User: A histidine sits on a strand at this site of hydroxymyristoyl-ACP dehydratase from Aquimarina. What can a 66-residue minibinder make of it and its neighbours?

Target: MTTLSILKELPYQKPFLFVDRIIHVNEQQITGTYTFLEDEYFYKGHQKKEPVTPGFILIECMSQIGLVSLGIYLFRNELRDEPLGVAITDTNIHFYTSVLPGEKVTVISDKEYFKFNILKCKMVMYDSKQNLIAKGTITAKLTP

Starting binder: MSFFSAYKEYSPAIRKLVKELQKQGVLIDEGAENDEEVLEVLNSLLKINSPEIQKLAKEAIKEVKK

Predicted starting complex, target first:
Amino acid sequence: MTTLSILKELPYQKPFLFVDRIIHVNEQQITGTYTFLEDEYFYKGHQKKEPVTPGFILIECMSQIGLVSLGIYLFRNELRDEPLGVAITDTNIHFYTSVLPGEKVTVISDKEYFKFNILKCKMVMYDSKQNLIAKGTITAKLTP
Amino acid sequence: MSFFSAYKEYSPAIRKLVKELQKQGVLIDEGAENDEEVLEVLNSLLKINSPEIQKLAKEAIKEVKK
């Protein structure tokens, strides 16, 4: 398994794919990046006067990089006929700075626990200047 | 040939780092296309909880920045 194969196994596609690269991954941690496009579909409707990346889109980006991609790695030795199933059950995310169109984000995610196909990750998101954008936890039930 | 593969061939620091990454079961993005992407990988490794990987990553960063 390679970091590229993790990207190929993601159950997402544009315009709802928010992962460019998986930088590193092991049993405990994953780091990945995404650059929000100037013309992302949600900028037209969120916030009419000034486009800013919606908080729920940031949560989705954090989930795709920090939880789902790590989940694909954690299940690397299990055969499956379908893409990895993901049902987010809990989020607790605090936001500190906004993300504008064109900005790159980095997500660092640490596995807090993984039992009974429930994965909980503690995550942080940084901008390209290393300012804290968001942090907290996301939990999902995974179906291999 | 990827840019990272060239570094593995010609950089002792990168080769040592790759051996330690394999020993500890760490996957990295080996498809980096330029020095900036290689440095992004190496800098991310400074945040892994392993003194051995952190030390080797620092050495590799110095070699890439030459």
């Amino acid at each position: 398994m390679t970091t590229l194969s993790i990207l190929k196994e993601l159950p997402y596609q544009k315009p709802f794919l928010f992962v460019d690269r998986i930088i590193h991954v092991n049993e405990q941690q994953i780091t990945g990046t995404y650059t929000f496009l100037e013309d992302e579909y949600f900028y037209k409707g969120h916030q009419k006067k000034e486009p800013v990346t919606p908080g729920f889109i940031l949560i989705e980006c954090m989930s795709q990089i920090g939880l789902v991609s790590l989940g694909i790695y954690l299940f690397r030795n299990e055969l499956r006929d379908e893409p990895l199933g993901v049902a987010i059950t809990d989020t607790n995310i605090h936001f500190y700075t906004s993300v504008l169109p064109g900005e790159k984000v980095t997500v660092i995610s640490d596995k807090e626990y993984f039992k009974f196909n429930i994965l909980k990750c503690k995550m942080v998101m940084y901008d390209s200047k290393q300012n804290l954008i968001a942090k907290g936890t996301i939990t999902a039930k995974l179906t291999p | 040939m990827s840019f990272f593969s060239a570094y593995k061939e010609y950089s002792p620091a990168i080769r040592k780092l790759v051996k330690e990454l394999q020993k500890q079961g760490v996957l990295i993005d080996e498809g980096a296309e330029n020095d900036e992407e290689v440095l992004e990988v190496l800098n991310s490794l400074l945040k892994i909880n392993s003194p051995e990987i952190q030390k080797l990553a620092k050495e590799a960063i110095k070699e890439v920045k030459k």

Expert: Every structure and outcome here is a computed prediction, untested by experiment. The binder starts with a loop along the target's strand and its third helix alongside.

User: In round one, how do the binder substitutions Glu40 to Ser and Ser44 to Asp affect affinity?

Expert: Predicted affinity decreases. Position 40 loses its salt bridges to target Arg21 and Lys104, which Asp44's hydrogen bonds to target His24 and Thr31 apparently cannot offset.

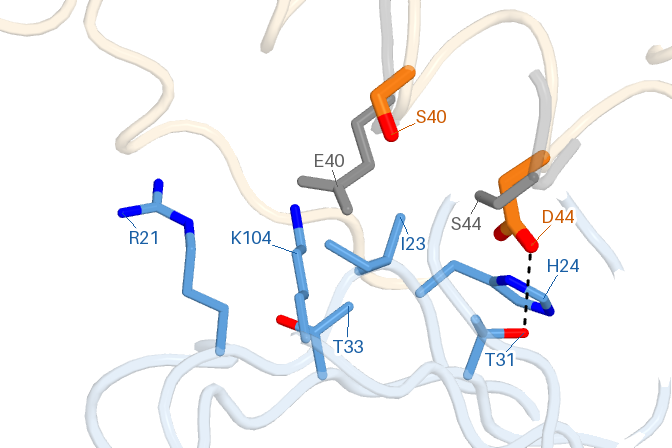
Glu40 to Ser and Ser44 to Asp near target Arg21, His24 and Lys104, with old side chains gray, new ones orange and target residues blue. In every panel, a dashed line is a polar contact in that particular model; the description keeps to bonds found in a majority of the models.

User: Would Leu27 to Gln with Ile28 to Phe raise or lower binding?

Expert: Lower it, the prediction says. Loop residue Leu27 nestles against target Met1, Thr2, Val25 and Tyr73; polar Gln keeps only Val25. That loss may outweigh Phe28's new packing on target His24.

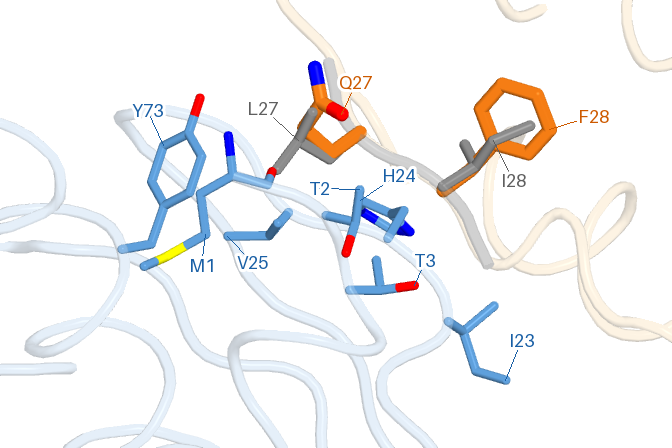
Leu27 to Gln and Ile28 to Phe near target His24, Val25 and Tyr73.

User: Could Leu27 to Glu with Asp29 to Glu boost binding?

Expert: No, predicted binding falls. Glu29 preserves the salt bridge to target Arg21, so suspicion falls on Glu27, which brings charge to a largely hydrophobic patch and loses target Met1, Thr2 and Tyr73.

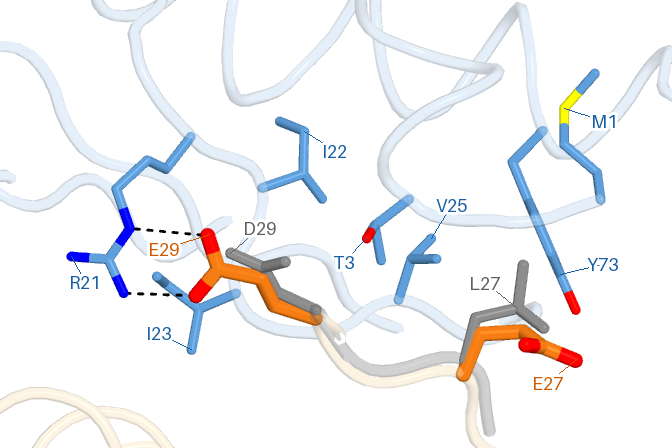
Leu27 to Glu and Asp29 to Glu near target Arg21, Val25 and Tyr73.

User: True or false: Asn34 to Thr with Lys47 to Arg binds less tightly than the current lead.

Expert: False; it is predicted to bind far more tightly and becomes the current lead. On the third helix, Lys47 only grazes the target, whereas Arg47 rests on target Ile108 and makes a backbone hydrogen bond with target Gln29. Loop position 34 has no lasting contact either way, so arginine is the likelier cause.

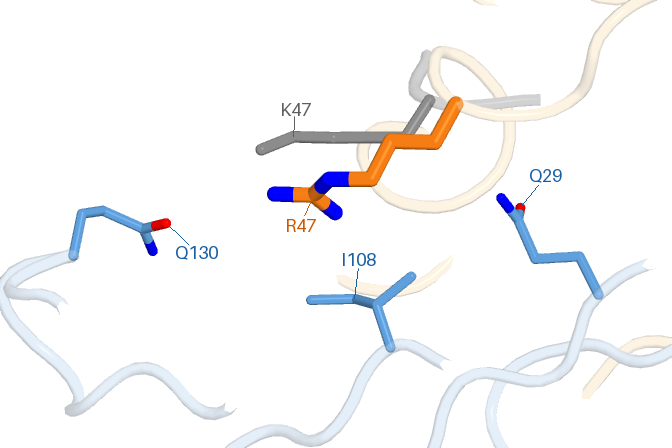
Lys47 to Arg near target Gln29 and Ile108.

User: What do Glu37 to Asp and Glu40 to Leu do to affinity?

Expert: Computed affinity drops. The shorter Asp37 no longer reaches target Arg21. Leu40 still touches target Ile23 but has no charge for salt bridges.

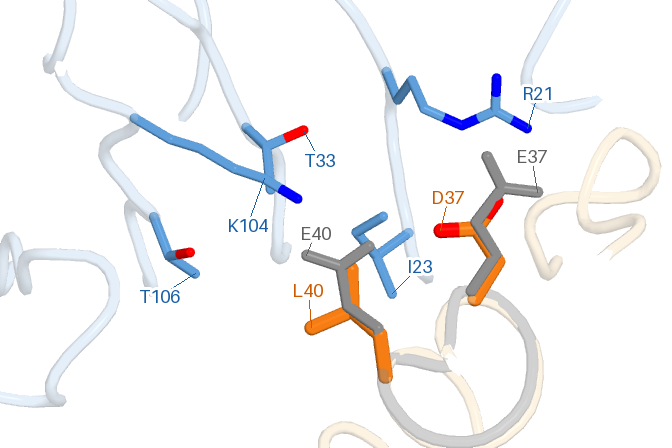
Glu37 to Asp and Glu40 to Leu near target Arg21, Ile23 and Lys104.

User: Would Glu37 to Arg with Leu45 to Gly move binding up or down?

Expert: Far down, by prediction. Arg37 puts positive charge beside target Arg21, inviting repulsion. Gly45 gives up packing on target His24 and may loosen the helix.

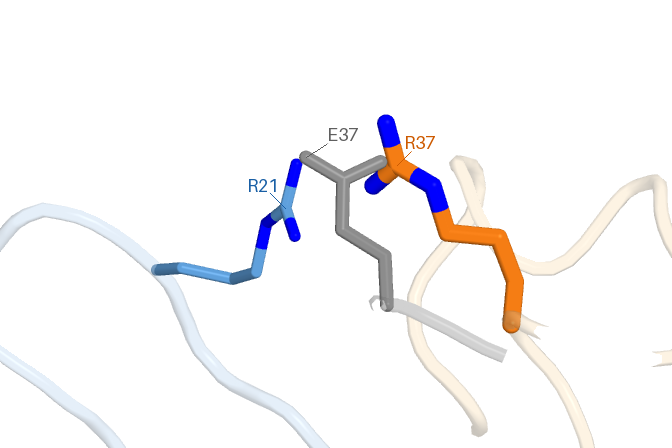
Glu37 to Arg near target Arg21.

User: Could Leu27 to Glu with Glu37 to Trp strengthen binding?

Expert: No, predicted binding weakens greatly. Glu27 loses target Thr2 and Tyr73. Trp37 still leans on target Arg21, but without a complementary charge.

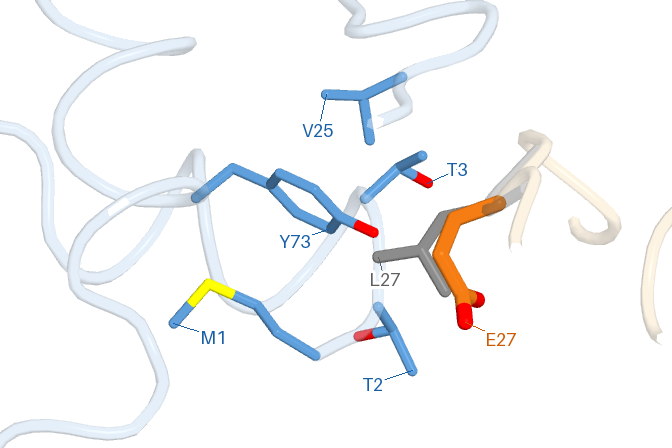
Leu27 to Glu near target Thr2, Val25 and Tyr73.

User: True or false: Val41 to Ala with Arg47 to Leu loosens binding.

Expert: True, as modelled. Small Ala41 scarcely reaches target Ile23, which Val41 packs against. Leu47 keeps target Ile108 but loses the bond to target Gln29.

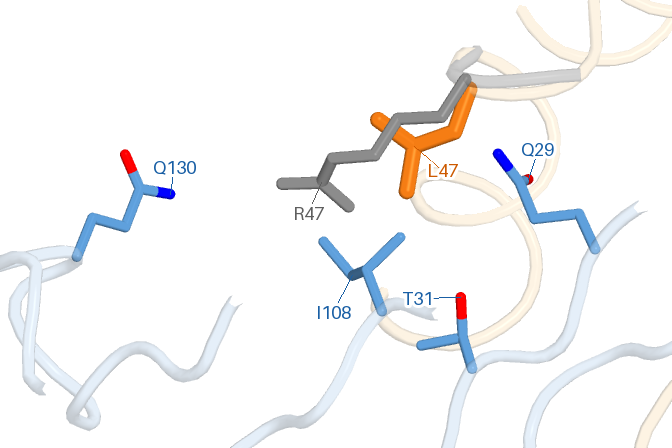
Arg47 to Leu near target Gln29 and Ile108.

User: Evaluate Glu40 to Tyr with Ile48 to Leu.

Expert: Predicted affinity decreases. Tyr40 trades its salt bridges for packing on target Thr33 and a hydrogen bond to target Thr106, while Leu48 keeps target His24 and adds Gln29. The basic patch seems to prefer an acid.

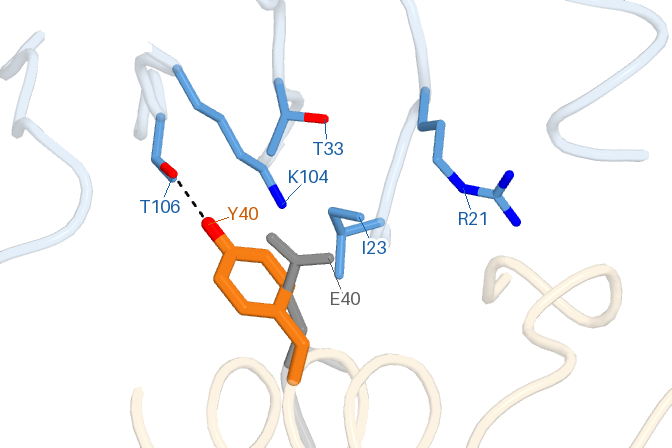
Glu40 to Tyr near target Arg21, Thr33, Lys104 and Thr106.

User: Should Asp35 to Gln with Leu45 to Gln raise or lower binding?

Expert: Raise it, the prediction says, making this the current lead. The contacts do not explain why: helix position 35 has no stable target contact before or after, and Gln45 merely brushes target His24, where leucine packs.

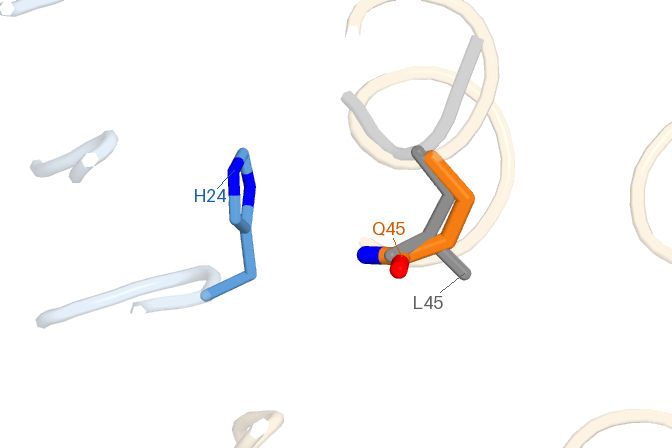
Leu45 to Gln near target His24.

User: Could Leu27 to Val with Glu37 to Gln improve binding?

Expert: No, predicted binding stays level, so neither is kept. Val27 loses target Met1 and Tyr73 but remains hydrophobic against Thr2 and Val25. Gln37 hardly touches target Arg21, and even Glu40's salt bridge to that arginine lapses without evident cost.

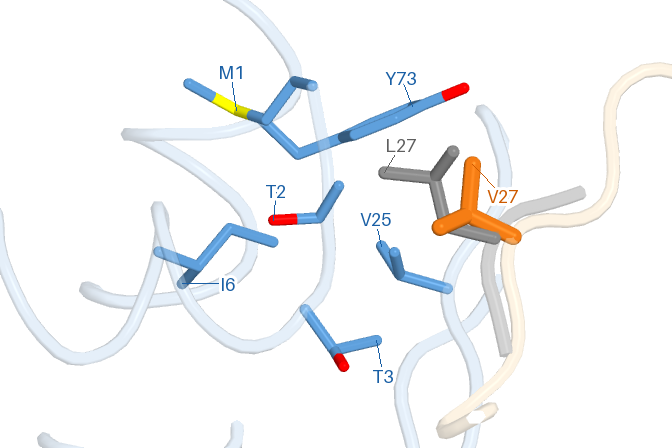
Leu27 to Val near target Thr2, Val25 and Tyr73.

User: True or false: Val26 to Phe with Arg47 to Leu weakens binding.

Expert: True, and the predicted loss is large. Phe26 extends the loop's contact from target Asn26 to His24 and Val25, but binder Gly25 loses its backbone hydrogen bond to target Tyr73. Leu47 still meets target Ile108. Either a disturbed loop or the missing arginine could be responsible.

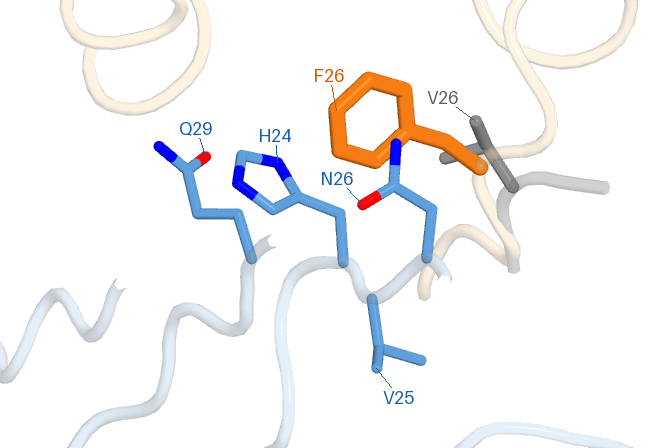
Val26 to Phe near target His24, Val25 and Asn26.

User: How do Tyr10 to Lys and Glu37 to Gln affect affinity?

Expert: There is no discernible predicted effect. Position 10, on the first helix, stays off the interface. Gln37 lies against target Arg21 as glutamate does, suggesting that charge is optional here.

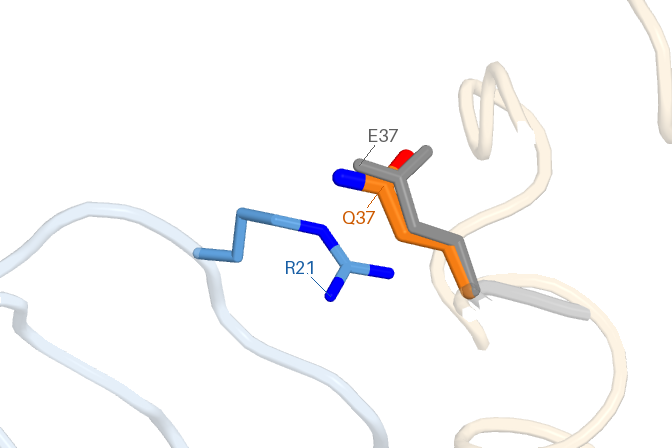
Glu37 to Gln near target Arg21.

User: Would Tyr10 to Lys with Leu27 to Val raise or lower binding?

Expert: Neither, by prediction, so the current lead stands. Lys10 makes no lasting contact. Val27 again retains target Thr2 and Val25, along with the backbone pairing to Val25, which apparently suffices.

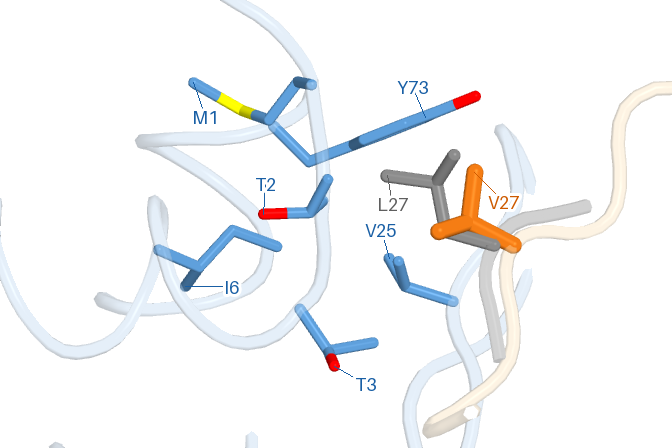
Leu27 to Val near target Met1, Thr2 and Val25.

User: Could Asp29 to Tyr with Arg47 to Lys enhance binding?

Expert: No, it is expected to reduce binding. Tyr29 replaces the loop's salt bridge to target Arg21 with a hydrogen bond and packing, though Glu37 picks up a bridge. Lys47 contacts target Ile108 and Gln29, so the contacts leave the cause unclear.

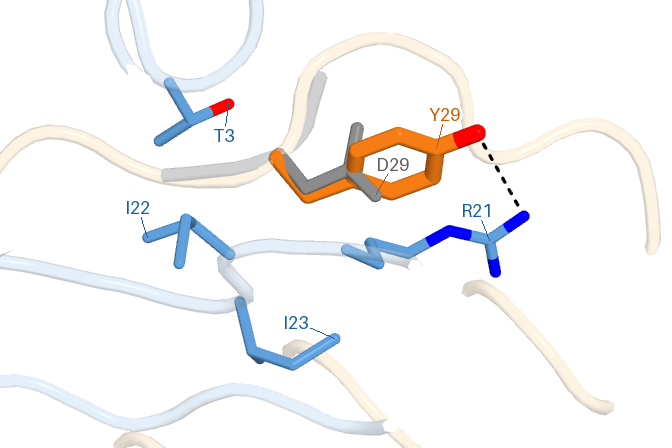
Asp29 to Tyr near target Arg21 and Ile23.

User: True or false: Leu27 to Trp with Arg47 to Met binds less tightly.

Expert: True, far less tightly in the prediction. Trp27 keeps leucine's partners and adds target Ile6 and Arg76, while Met47 stays on target Ile108. Contacts do not account for the drop, though arginine is again missing.

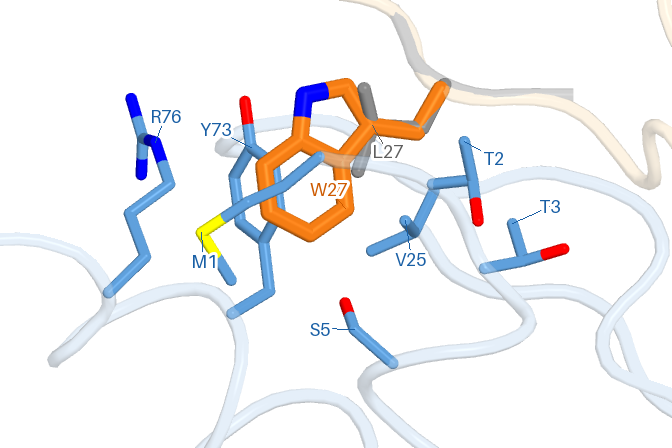
Leu27 to Trp near target Met1, Tyr73 and Arg76.

User: Assess Ser44 to Thr with Arg47 to Leu.

Expert: Computed affinity falls sharply. Thr44 rests on target Ile23 and Thr31 instead of hydrogen bonding to His24, and Leu47 loses hold of target Ile108. Both losses on this helix may contribute.

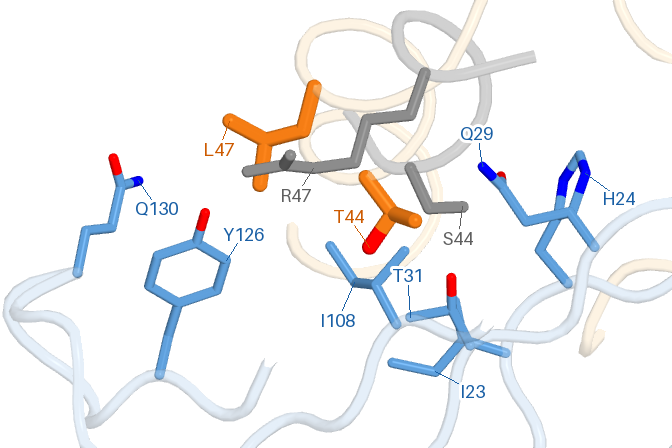
Ser44 to Thr and Arg47 to Leu near target His24, Thr31 and Ile108.

User: Which way would Glu37 to Ala with Arg47 to Tyr shift binding?

Expert: Steeply down, by prediction. The original side chains rest on target Arg21 and Ile108, but this variant cannot be placed reliably, so its contacts are unknown.

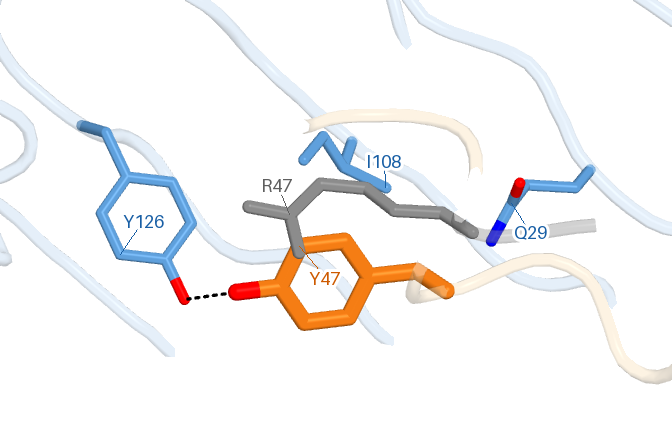
Arg47 to Tyr near target Gln29 and Ile108.

User: Could Val26 to Ser with Gln45 to Pro boost binding?

Expert: No, predicted binding drops greatly. Ser26 gains hydrogen bonds to target His24 and Asn26, but the binder shifts and Glu40 loses target Arg21 and Ile23. Pro45 has no stable contact and may distort the helix, since proline lacks a backbone NH.

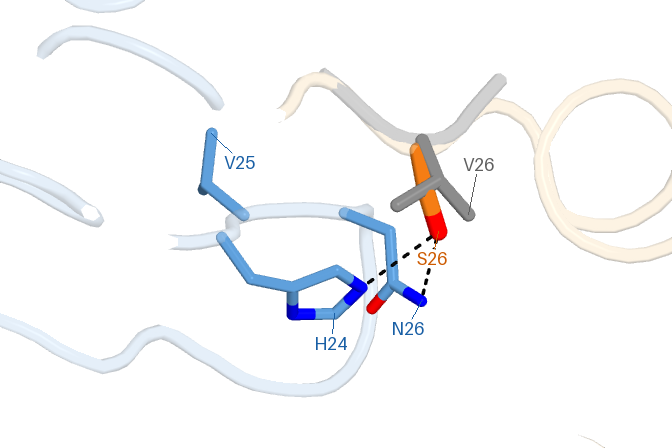
Val26 to Ser near target His24, Val25 and Asn26.

User: Which design comes out best overall?

Expert: The one carrying Asn34 to Thr, Asp35 to Gln, Leu45 to Gln and Lys47 to Arg. It is predicted to bind far better than the start, with a confidently modelled interface.

Final binder: MSFFSAYKEYSPAIRKLVKELQKQGVLIDEGAETQEEVLEVLNSQLRINSPEIQKLAKEAIKEVKK

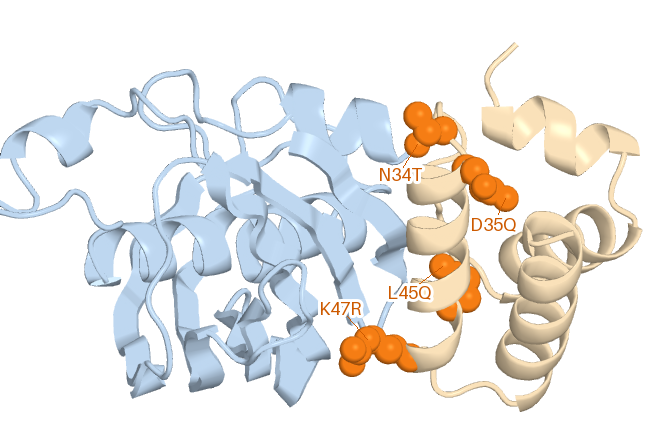
The final complex, with the target pale blue, the binder pale orange and side chains that differ from the start as orange spheres.

User: What does this target want from a binder?

Expert: The predictions favor a loop whose backbone pairs with target Ile23 and Val25, with a modest hydrophobic side chain, Leu or Val, at binder position 27. They favor acids at binder 29 and 40, facing target Arg21 and, for 40, Lys104, while 37 accepts Glu or Gln. On the third helix, Val41 covers target Ile23, Ser44 hydrogen bonds to target His24, and Arg47 lies on target Ile108; Ile48 follows, against His24.

Substitutions come in pairs, so individual effects remain inferences. Still, the predictions argue against polar residues at binder 27, positive charge beside target Arg21, Gly or Pro at binder 45, and replacing binder Glu40 or Arg47. Designs that add contacts through a large aromatic consistently fare worse.